Researcher: The target is bacterial riboflavin synthase, which catalyses the last step in making vitamin B2.

Target sequence: MFTGIIEDVGTVTSLRCGVDSASIAVSSSVVVTDRTRVGESIAVNGVCLTVTSVHGTTFTADVMHETLRRSSLGSLRRGSHVNVERAMPADGRFSGHLVSGHIDGVGTVESVTTDGIATSYAIGAPKPLMRFIARKGSITVDGISLTVTFADECSFGVSVIPHTASHTVLAERRTGDLVNLEIDPIARYVQRLMSMPEIGDAGGRHHADKDASESAITESFLRSHGF

Starting minibinder, 88 residues: QSLFGSPSERQEKKLTALLREGIDTLSVEEFEEFHKELKEGFDNLADKEKDPELKKAKEELYSETLEVIRMQFLHHLVVSAIEKKRNQ

Structure prediction before any mutation:
Amino acid sequence: MFTGIIEDVGTVTSLRCGVDSASIAVSSSVVVTDRTRVGESIAVNGVCLTVTSVHGTTFTADVMHETLRRSSLGSLRRGSHVNVERAMPADGRFSGHLVSGHIDGVGTVESVTTDGIATSYAIGAPKPLMRFIARKGSITVDGISLTVTFADECSFGVSVIPHTASHTVLAERRTGDLVNLEIDPIARYVQRLMSMPEIGDAGGRHHADKDASESAITESFLRSHGF
Amino acid sequence: QSLFGSPSERQEKKLTALLREGIDTLSVEEFEEFHKELKEGFDNLADKEKDPELKKAKEELYSETLEVIRMQFLHHLVVSAIEKKRNQ
Repeated sequence: MFTGIIEDVGTVTSLRCGVDSASIAVSSSVVVTDRTRVGESIAVNGVCLTVTSVHGTTFTADVMHETLRRSSLGSLRRGSHVNVERAMPADGRFSGHLVSGHIDGVGTVESVTTDGIATSYAIGAPKPLMRFIARKGSITVDGISLTVTFADECSFGVSVIPHTASHTVLAERRTGDLVNLEIDPIARYVQRLMSMPEIGDAGGRHHADKDASESAITESFLRSHGF
Repeated sequence: QSLFGSPSERQEKKLTALLREGIDTLSVEEFEEFHKELKEGFDNLADKEKDPELKKAKEELYSETLEVIRMQFLHHLVVSAIEKKRNQ
């Protein structure tokens, strides 16, 4: 489980593609310390990897071929910069899946523009993911939890202040670059709830004699709590 | 909210936006009351289901939804604390 707040920009020191899997080595003096253990989870550009070795400030992890196909990790080279974040401790404070480290797809940077002090990114996304991407919603881009500024048929926007840009790999993203995407779990569960008859029908409101309970997730219920 | 998609997809996006923004405005006390009332509503909906297999599936979905909402609130608290520390 990850927060989507990047701890460091690491450097890929090797990437070896084998027949059965790949191995990646990433250097980060912030994330890799003498307390780092084999079997620990570290997100690399939003992809959850399991540490297989630690040497100095460098860790290695195995990457399955499926992960390479479903992510932008296959585009990395020696010297590539990556966002790194350690998994939150299993002390129960953040059990759950806010940022799981399992990507839902790969996006493509369509534009990068300056808007005052902020940098705006337009990102093309696989059309099936766009159902879960809405303005004011959240999206994870290369392991960075960001707020969606717009969403259209096949793309969405995010805007970042200089601190986020300079402390993540977003500063070096350009048109055509691939980014890992993870959708907001709240959007996923809203869709699942709306697929149930009594919740989806409540959104359509066609039965005056339905249970008048205001406790389901509906616009009326949310507004009654000041939403 | 002018969104592409079917009416149900537009409502999904509206509810997501309301929920995402609204959780972050709550105090701890307000969140606990919101979460409790939501749980009571989900329990009532599950109790109306007569098919045992469907009832179990609904209970699991509702429990998972409640957990995701709680984790979003906790995430907001953590992000707020990190941002406050960075401004020191």

What is the site like?

Modeller: The binder's three helices cover a hydrophobic patch around target Ile186, Tyr189, Leu193 and Met194, bordered by charged residues and the target's C-terminal tail. All structures and binding effects here are computed and would need confirming by experiment.

Researcher: Where does Leu18 to Phe stand relative to the parent, meaning the best binder design so far?

Modeller: Far behind in predicted binding. Leu18, in helix 1, rests against target Glu219 and Leu222. The mutant has no reliable bound structure, so the cause is unclear.

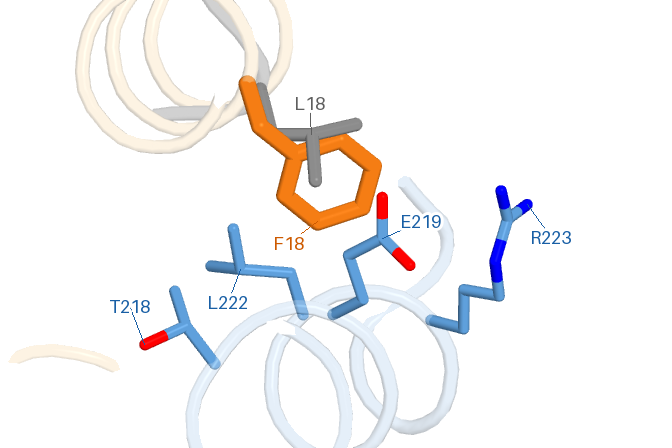
Leu18 to Phe near target Glu219 and Leu222, with the old side chain gray, the new one orange and target residues blue. These views use one predicted model apiece and draw its polar contacts as dashes; the text follows the consensus of the predictions, so the two can differ.

Researcher: Is Arg20 to Trp expected to enhance or reduce affinity?

Modeller: Expected to reduce it greatly. Arg20, in helix 1, touches target Ser138 and forms a salt bridge with Asp184. Tryptophan lacks that charge, but where it would sit here is uncertain.

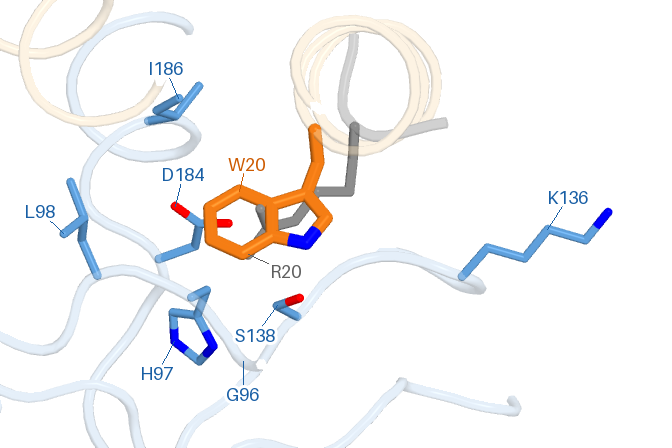
Arg20 to Trp near target Ser138, Asp184 and Ile186.

Researcher: How would you sort Gly41 to Tyr: stronger binder, weaker binder or no change?

Modeller: Much weaker, as predicted, with no dependable placement. Gly41, in helix 2, grazes target Ser215, and there may be no room for a ring.

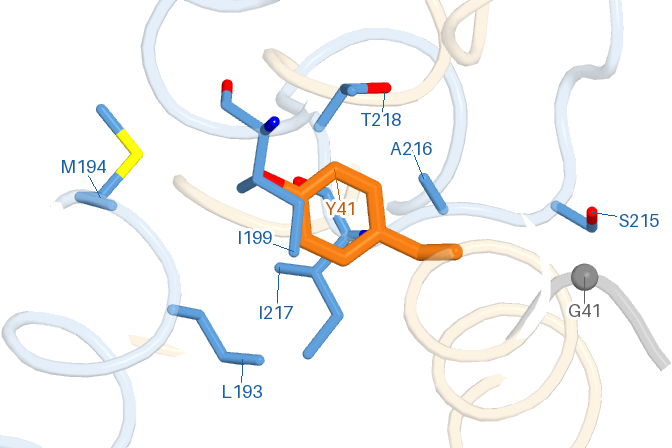
Gly41 to Tyr, overlaid on the parent near target Ser215 and Ile217.

Researcher: Where does the mutant with Glu9 to Asp, Leu18 to Gln and Arg20 to Asp stand?

Modeller: Predicted far behind. In the parent, these helix 1 positions make salt bridges to target Arg131 and Asp184 and cover Leu222. Putting an acid beside target Asp184 could cause repulsion, but the mutant's structure is too uncertain to assign blame.

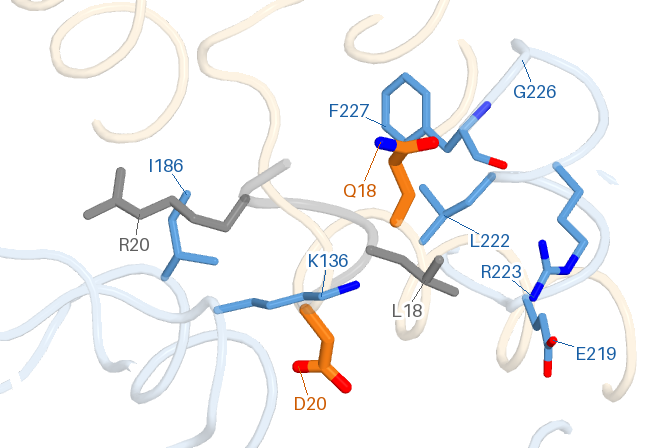
Arg20 to Asp and Leu18 to Gln, overlaid on the parent near target Lys136 and Leu222.

Researcher: Do Thr16 to Met, Phe42 to Trp and Val68 to Gly together enhance affinity or reduce it?

Modeller: A large reduction is expected. Thr16 meets target Ala187, Phe42 meets target Leu193 and Ile217, and Val68 meets target Pro185, Ile186 and Tyr189. Enlarging two side chains and deleting another may spoil this fit across all three helices, though no clear complex emerges.

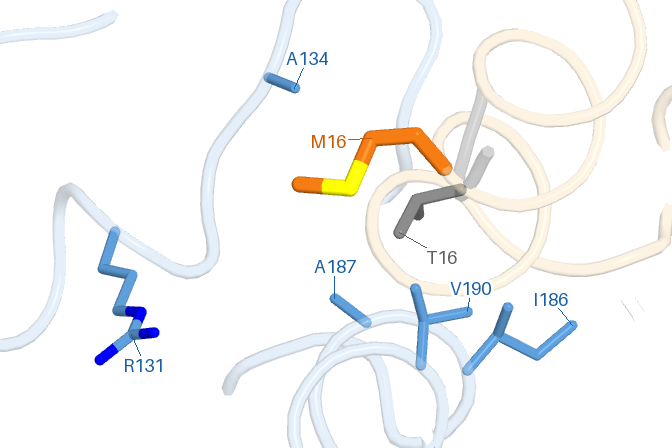
Thr16 to Met, overlaid on the parent near target Ala134 and Ala187.

Researcher: Is Tyr62 to His stronger, weaker or unchanged?

Modeller: Predicted much weaker. Tyr62, in helix 3, lies against target Leu193 and hydrogen-bonds to Glu198. The smaller histidine may not manage both, although its position is unresolved.

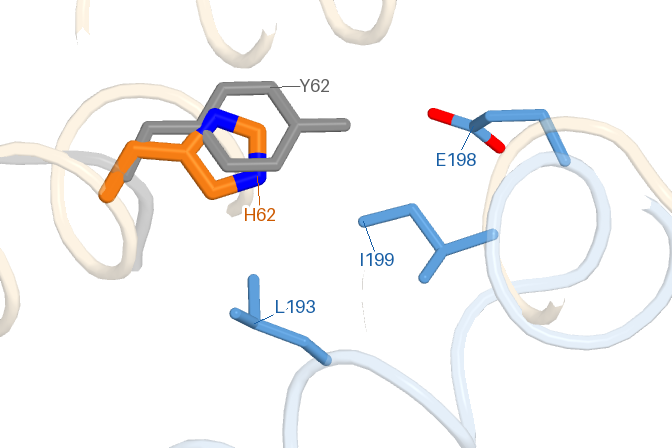
Tyr62 to His, overlaid on the parent near target Leu193 and Glu198.

Researcher: How does Leu74 to Tyr compare with the parent?

Modeller: Far behind in modelled binding, so the starting design remains the parent. Leu74, in helix 3, contacts target Phe94. A bulky ring may fit poorly there, but there is no trustworthy complex to show it.

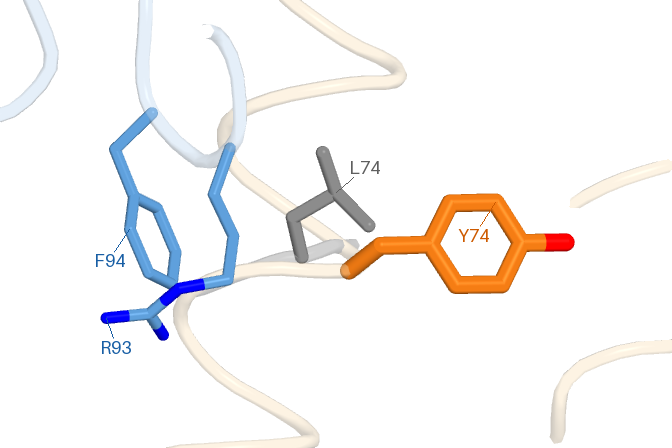
Leu74 to Tyr, overlaid on the parent near target Arg93 and Phe94.

Researcher: What is Gln72 to Ser expected to do to affinity?

Modeller: It is expected to enhance it, and this becomes the parent. Both side chains touch target Ile186 from helix 3, while binder Met71 gains a contact with target Met1. The smaller serine may let the helix settle more comfortably.

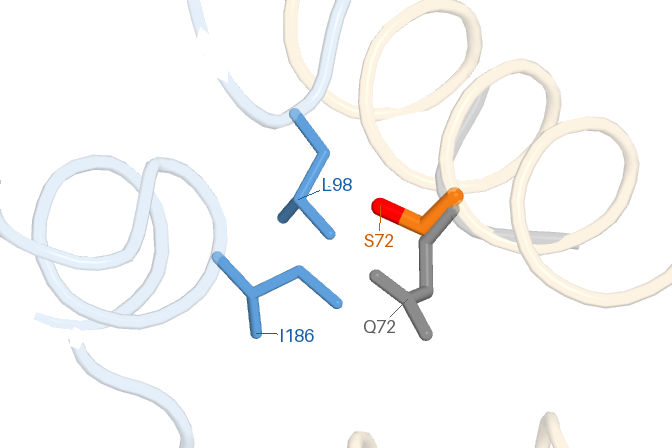
Gln72 to Ser near target Leu98 and Ile186.

Researcher: How would you sort Glu12 to Gln, Glu67 to Gln and Val68 to Tyr together?

Modeller: As a weaker predicted binder. Position 12 trades its salt bridge with target Arg131 for a hydrogen bond to that residue's backbone. Position 67 loses a faint touch on target Gly96, and position 68 loses target Ile186. Either the lost charge pair or the altered packing could be responsible.

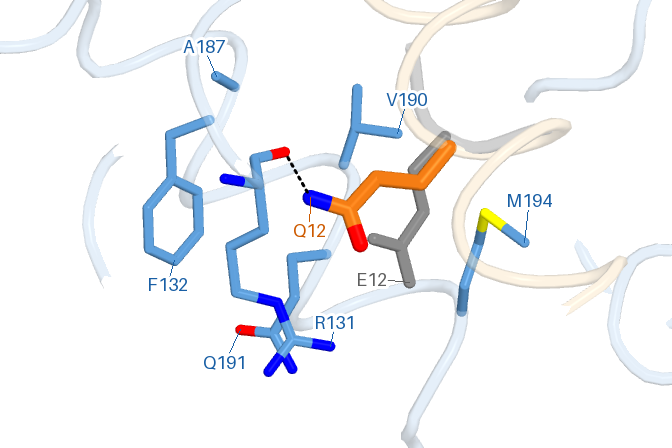
Glu12 to Gln near target Arg131, Gln191 and Met194.

Researcher: Where does Arg20 to Trp stand on the Ser72 parent?

Modeller: Predicted far behind. Trp20 keeps target Gly137 and Ile186, loses Ser138, and replaces the Asp184 salt bridge with a hydrogen bond. Binder Glu12 and Leu15 both lose target Val190, suggesting that helix 1 accommodates the ring poorly in this parent.

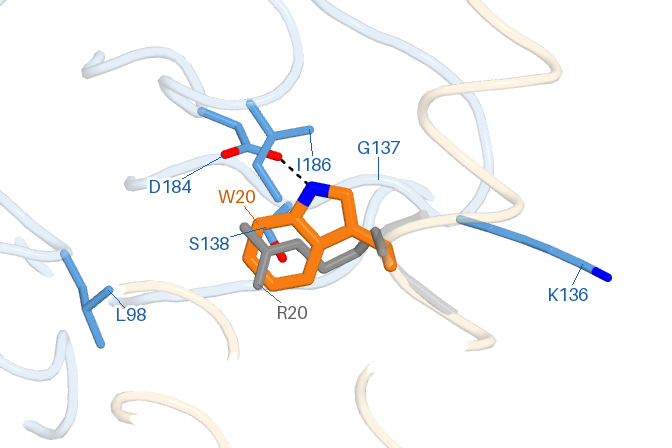
Arg20 to Trp near target Gly137, Asp184 and Ile186.

Researcher: And is Leu18 to Phe enhancing or reducing on this parent?

Modeller: Expected to be reducing. The ring meets target Glu219 instead of Leu222, while binder Lys14 stops packing against target Glu219 and binder Leu45 loses target Ala216. The ring may lack a good hydrophobic partner here.

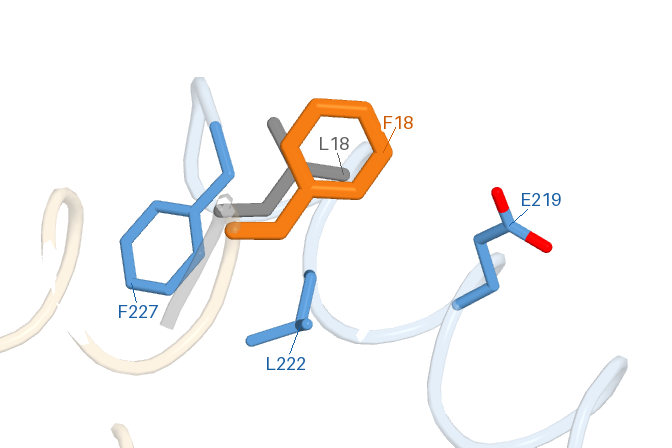
Leu18 to Phe near target Glu219, Leu222 and Phe227.

Researcher: Take Leu18 to Phe, Gly22 to Lys and Leu74 to Glu together: stronger, weaker or no change?

Modeller: Predicted stronger, and all three are carried forward. Phe18 now lies against target His225 and Phe227, plausible partners for an aromatic ring. Lys22 has no lasting contact, where glycine brushed target Phe227, and Glu74 still touches target Phe94. Binder Leu15 gains target Leu222 and binder Ile23 gains target Ile186, though binder Lys14 loses its salt bridge to target Glu219. Repacking of the tail may explain the gain, but no single mutation can take credit.

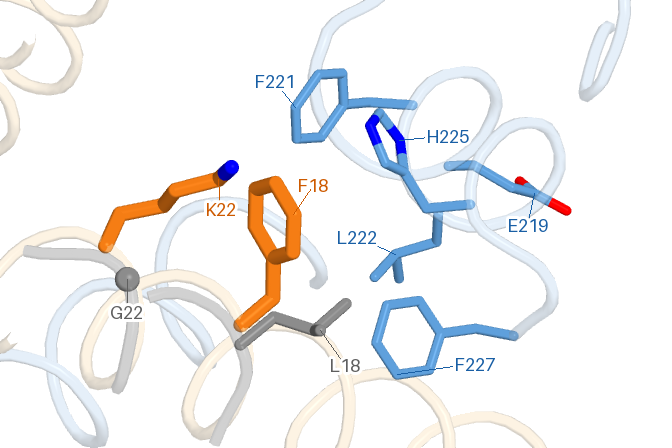
Leu18 to Phe and Gly22 to Lys near target Leu222, His225 and Phe227.

Researcher: Where do Phe4 to Lys, Leu19 to Met and Val79 to Met leave the binder?

Modeller: About level in predicted binding, so the parent stays. Position 4, in the opening loop, loses target Glu153 and only skims Asp209. Met19 keeps target Ile186 and Met79 keeps target Ile5, as might be expected of hydrophobic replacements.

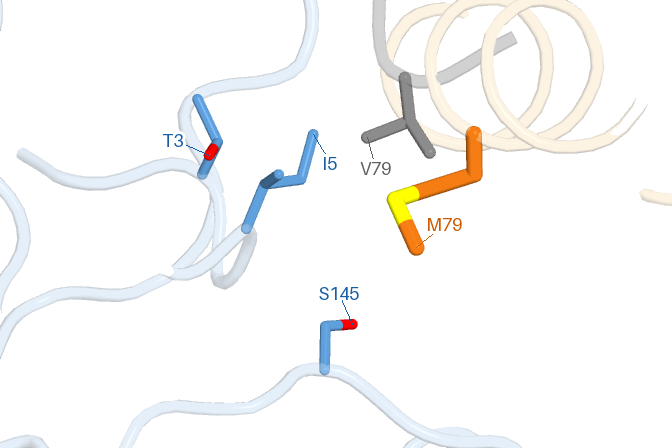
Val79 to Met near target Thr3 and Ile5.

Researcher: Would Glu12 to Ser, Ala57 to Trp and Ile69 to Tyr raise or lower affinity?

Modeller: They are expected to lower it. In helix 3, marginal contacts become fuller ones, Trp57 with target Met196 and Pro197, and Tyr69 with target Ile186. However, Ser12 loses the salt bridge to target Arg131 and hardly reaches Val190, Gln191 or Met194. That loss may outweigh the added packing.

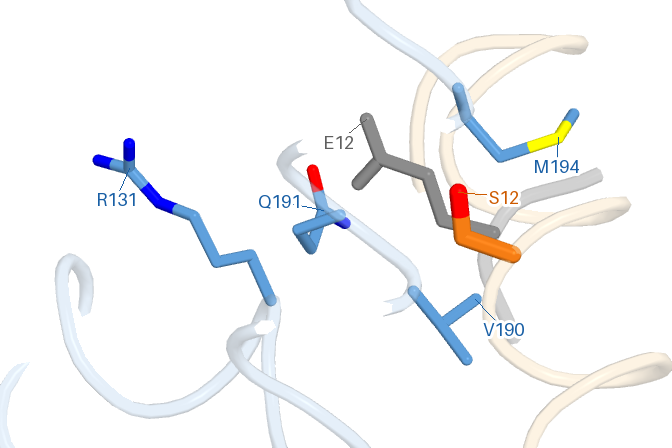
Glu12 to Ser near target Arg131, Val190, Gln191 and Met194.

Researcher: Which bin takes Arg20 to Trp now that the parent also carries Phe18, Lys22 and Glu74?

Modeller: Stronger binder, by prediction, and it becomes the parent. Trp20 again exchanges the salt bridge with target Asp184 for a hydrogen bond, but now keeps both Gly137 and Ser138 while adding Ile186. Binder Thr16 gains target Ala134, although some packing is lost elsewhere. The same mutation did badly twice, so its effect seems to depend on the surrounding sequence, perhaps through how helix 1 sits.

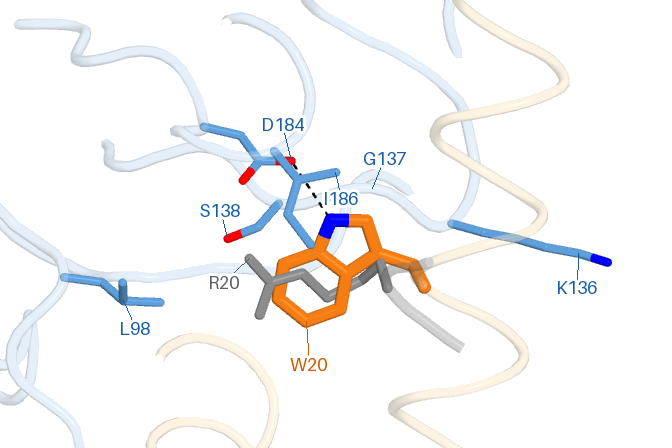
Arg20 to Trp near target Gly137, Ser138, Asp184 and Ile186.

Researcher: Where does Phe34 to Val stand?

Modeller: Predicted roughly level, and it is not kept. From helix 2, valine still reaches target Phe227 and adds Gly226, while binder Leu19 picks up target Leu222 and Phe227. The ring appears dispensable here.

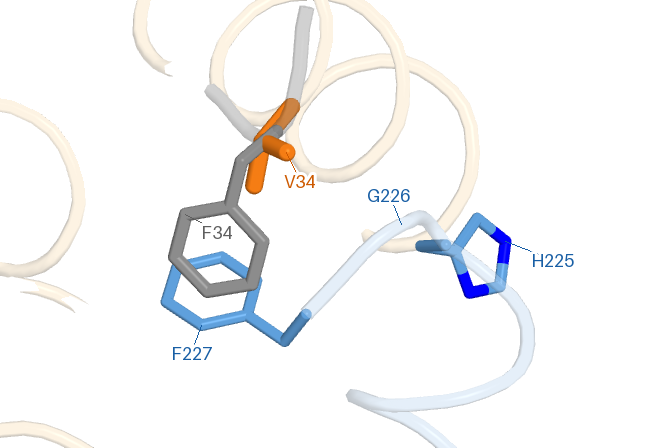
Phe34 to Val near target Gly226 and Phe227.

Researcher: Is Gln11 to Phe affinity-enhancing or affinity-reducing?

Modeller: Expected to be neither, so the parent stays. This helix 1 position keeps target Met194 and adds Ser213 and Phe227. The extra contacts bring no clear benefit, and do not reveal why.

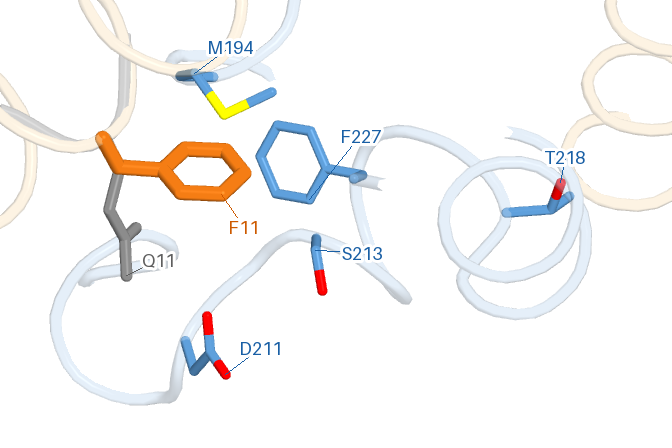
Gln11 to Phe near target Met194, Ser213 and Phe227.

Researcher: Which design is best overall?

Modeller: The one carrying Phe18, Trp20, Lys22, Ser72 and Glu74. It is predicted to bind far better than the start, with a confidently modelled interface.

Its sequence: QSLFGSPSERQEKKLTAFLWEKIDTLSVEEFEEFHKELKEGFDNLADKEKDPELKKAKEELYSETLEVIRMSFEHHLVVSAIEKKRNQ

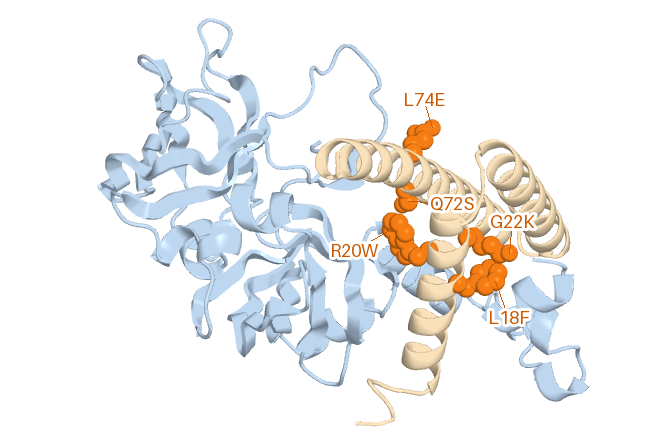
The final complex, with the target pale blue, the binder pale orange and side chains that differ from the start as orange spheres.

Researcher: What does this target want from a binder?

Modeller: The predictions favor mostly hydrophobic cover over target Ile186 to Met194, supplied by binder Leu15, Leu19, Leu61, Tyr62, Thr65 and Val68, with a small serine at 72. At the edges, binder Glu12 pairs with target Arg131 and binder Glu64 with target Arg192.

They favor aromatic rings at binder positions 18 and 20 only in the right company. Phe18, against target Leu222 and Phe227, fares well when it arrives with Lys22 and Glu74, and in the final complex Lys22 hydrogen-bonds to the backbone of target Phe227. Trp20, over target Ser138, Asp184 and Ile186, helps only once those three are present.

They argue against tyrosine at binder positions 41 and 74 and histidine at 62, at least in the starting design. Replacing Glu12 or Val68 also looks unfavorable, though both changed only alongside other mutations. Binder positions 11 and 34 appear more tolerant.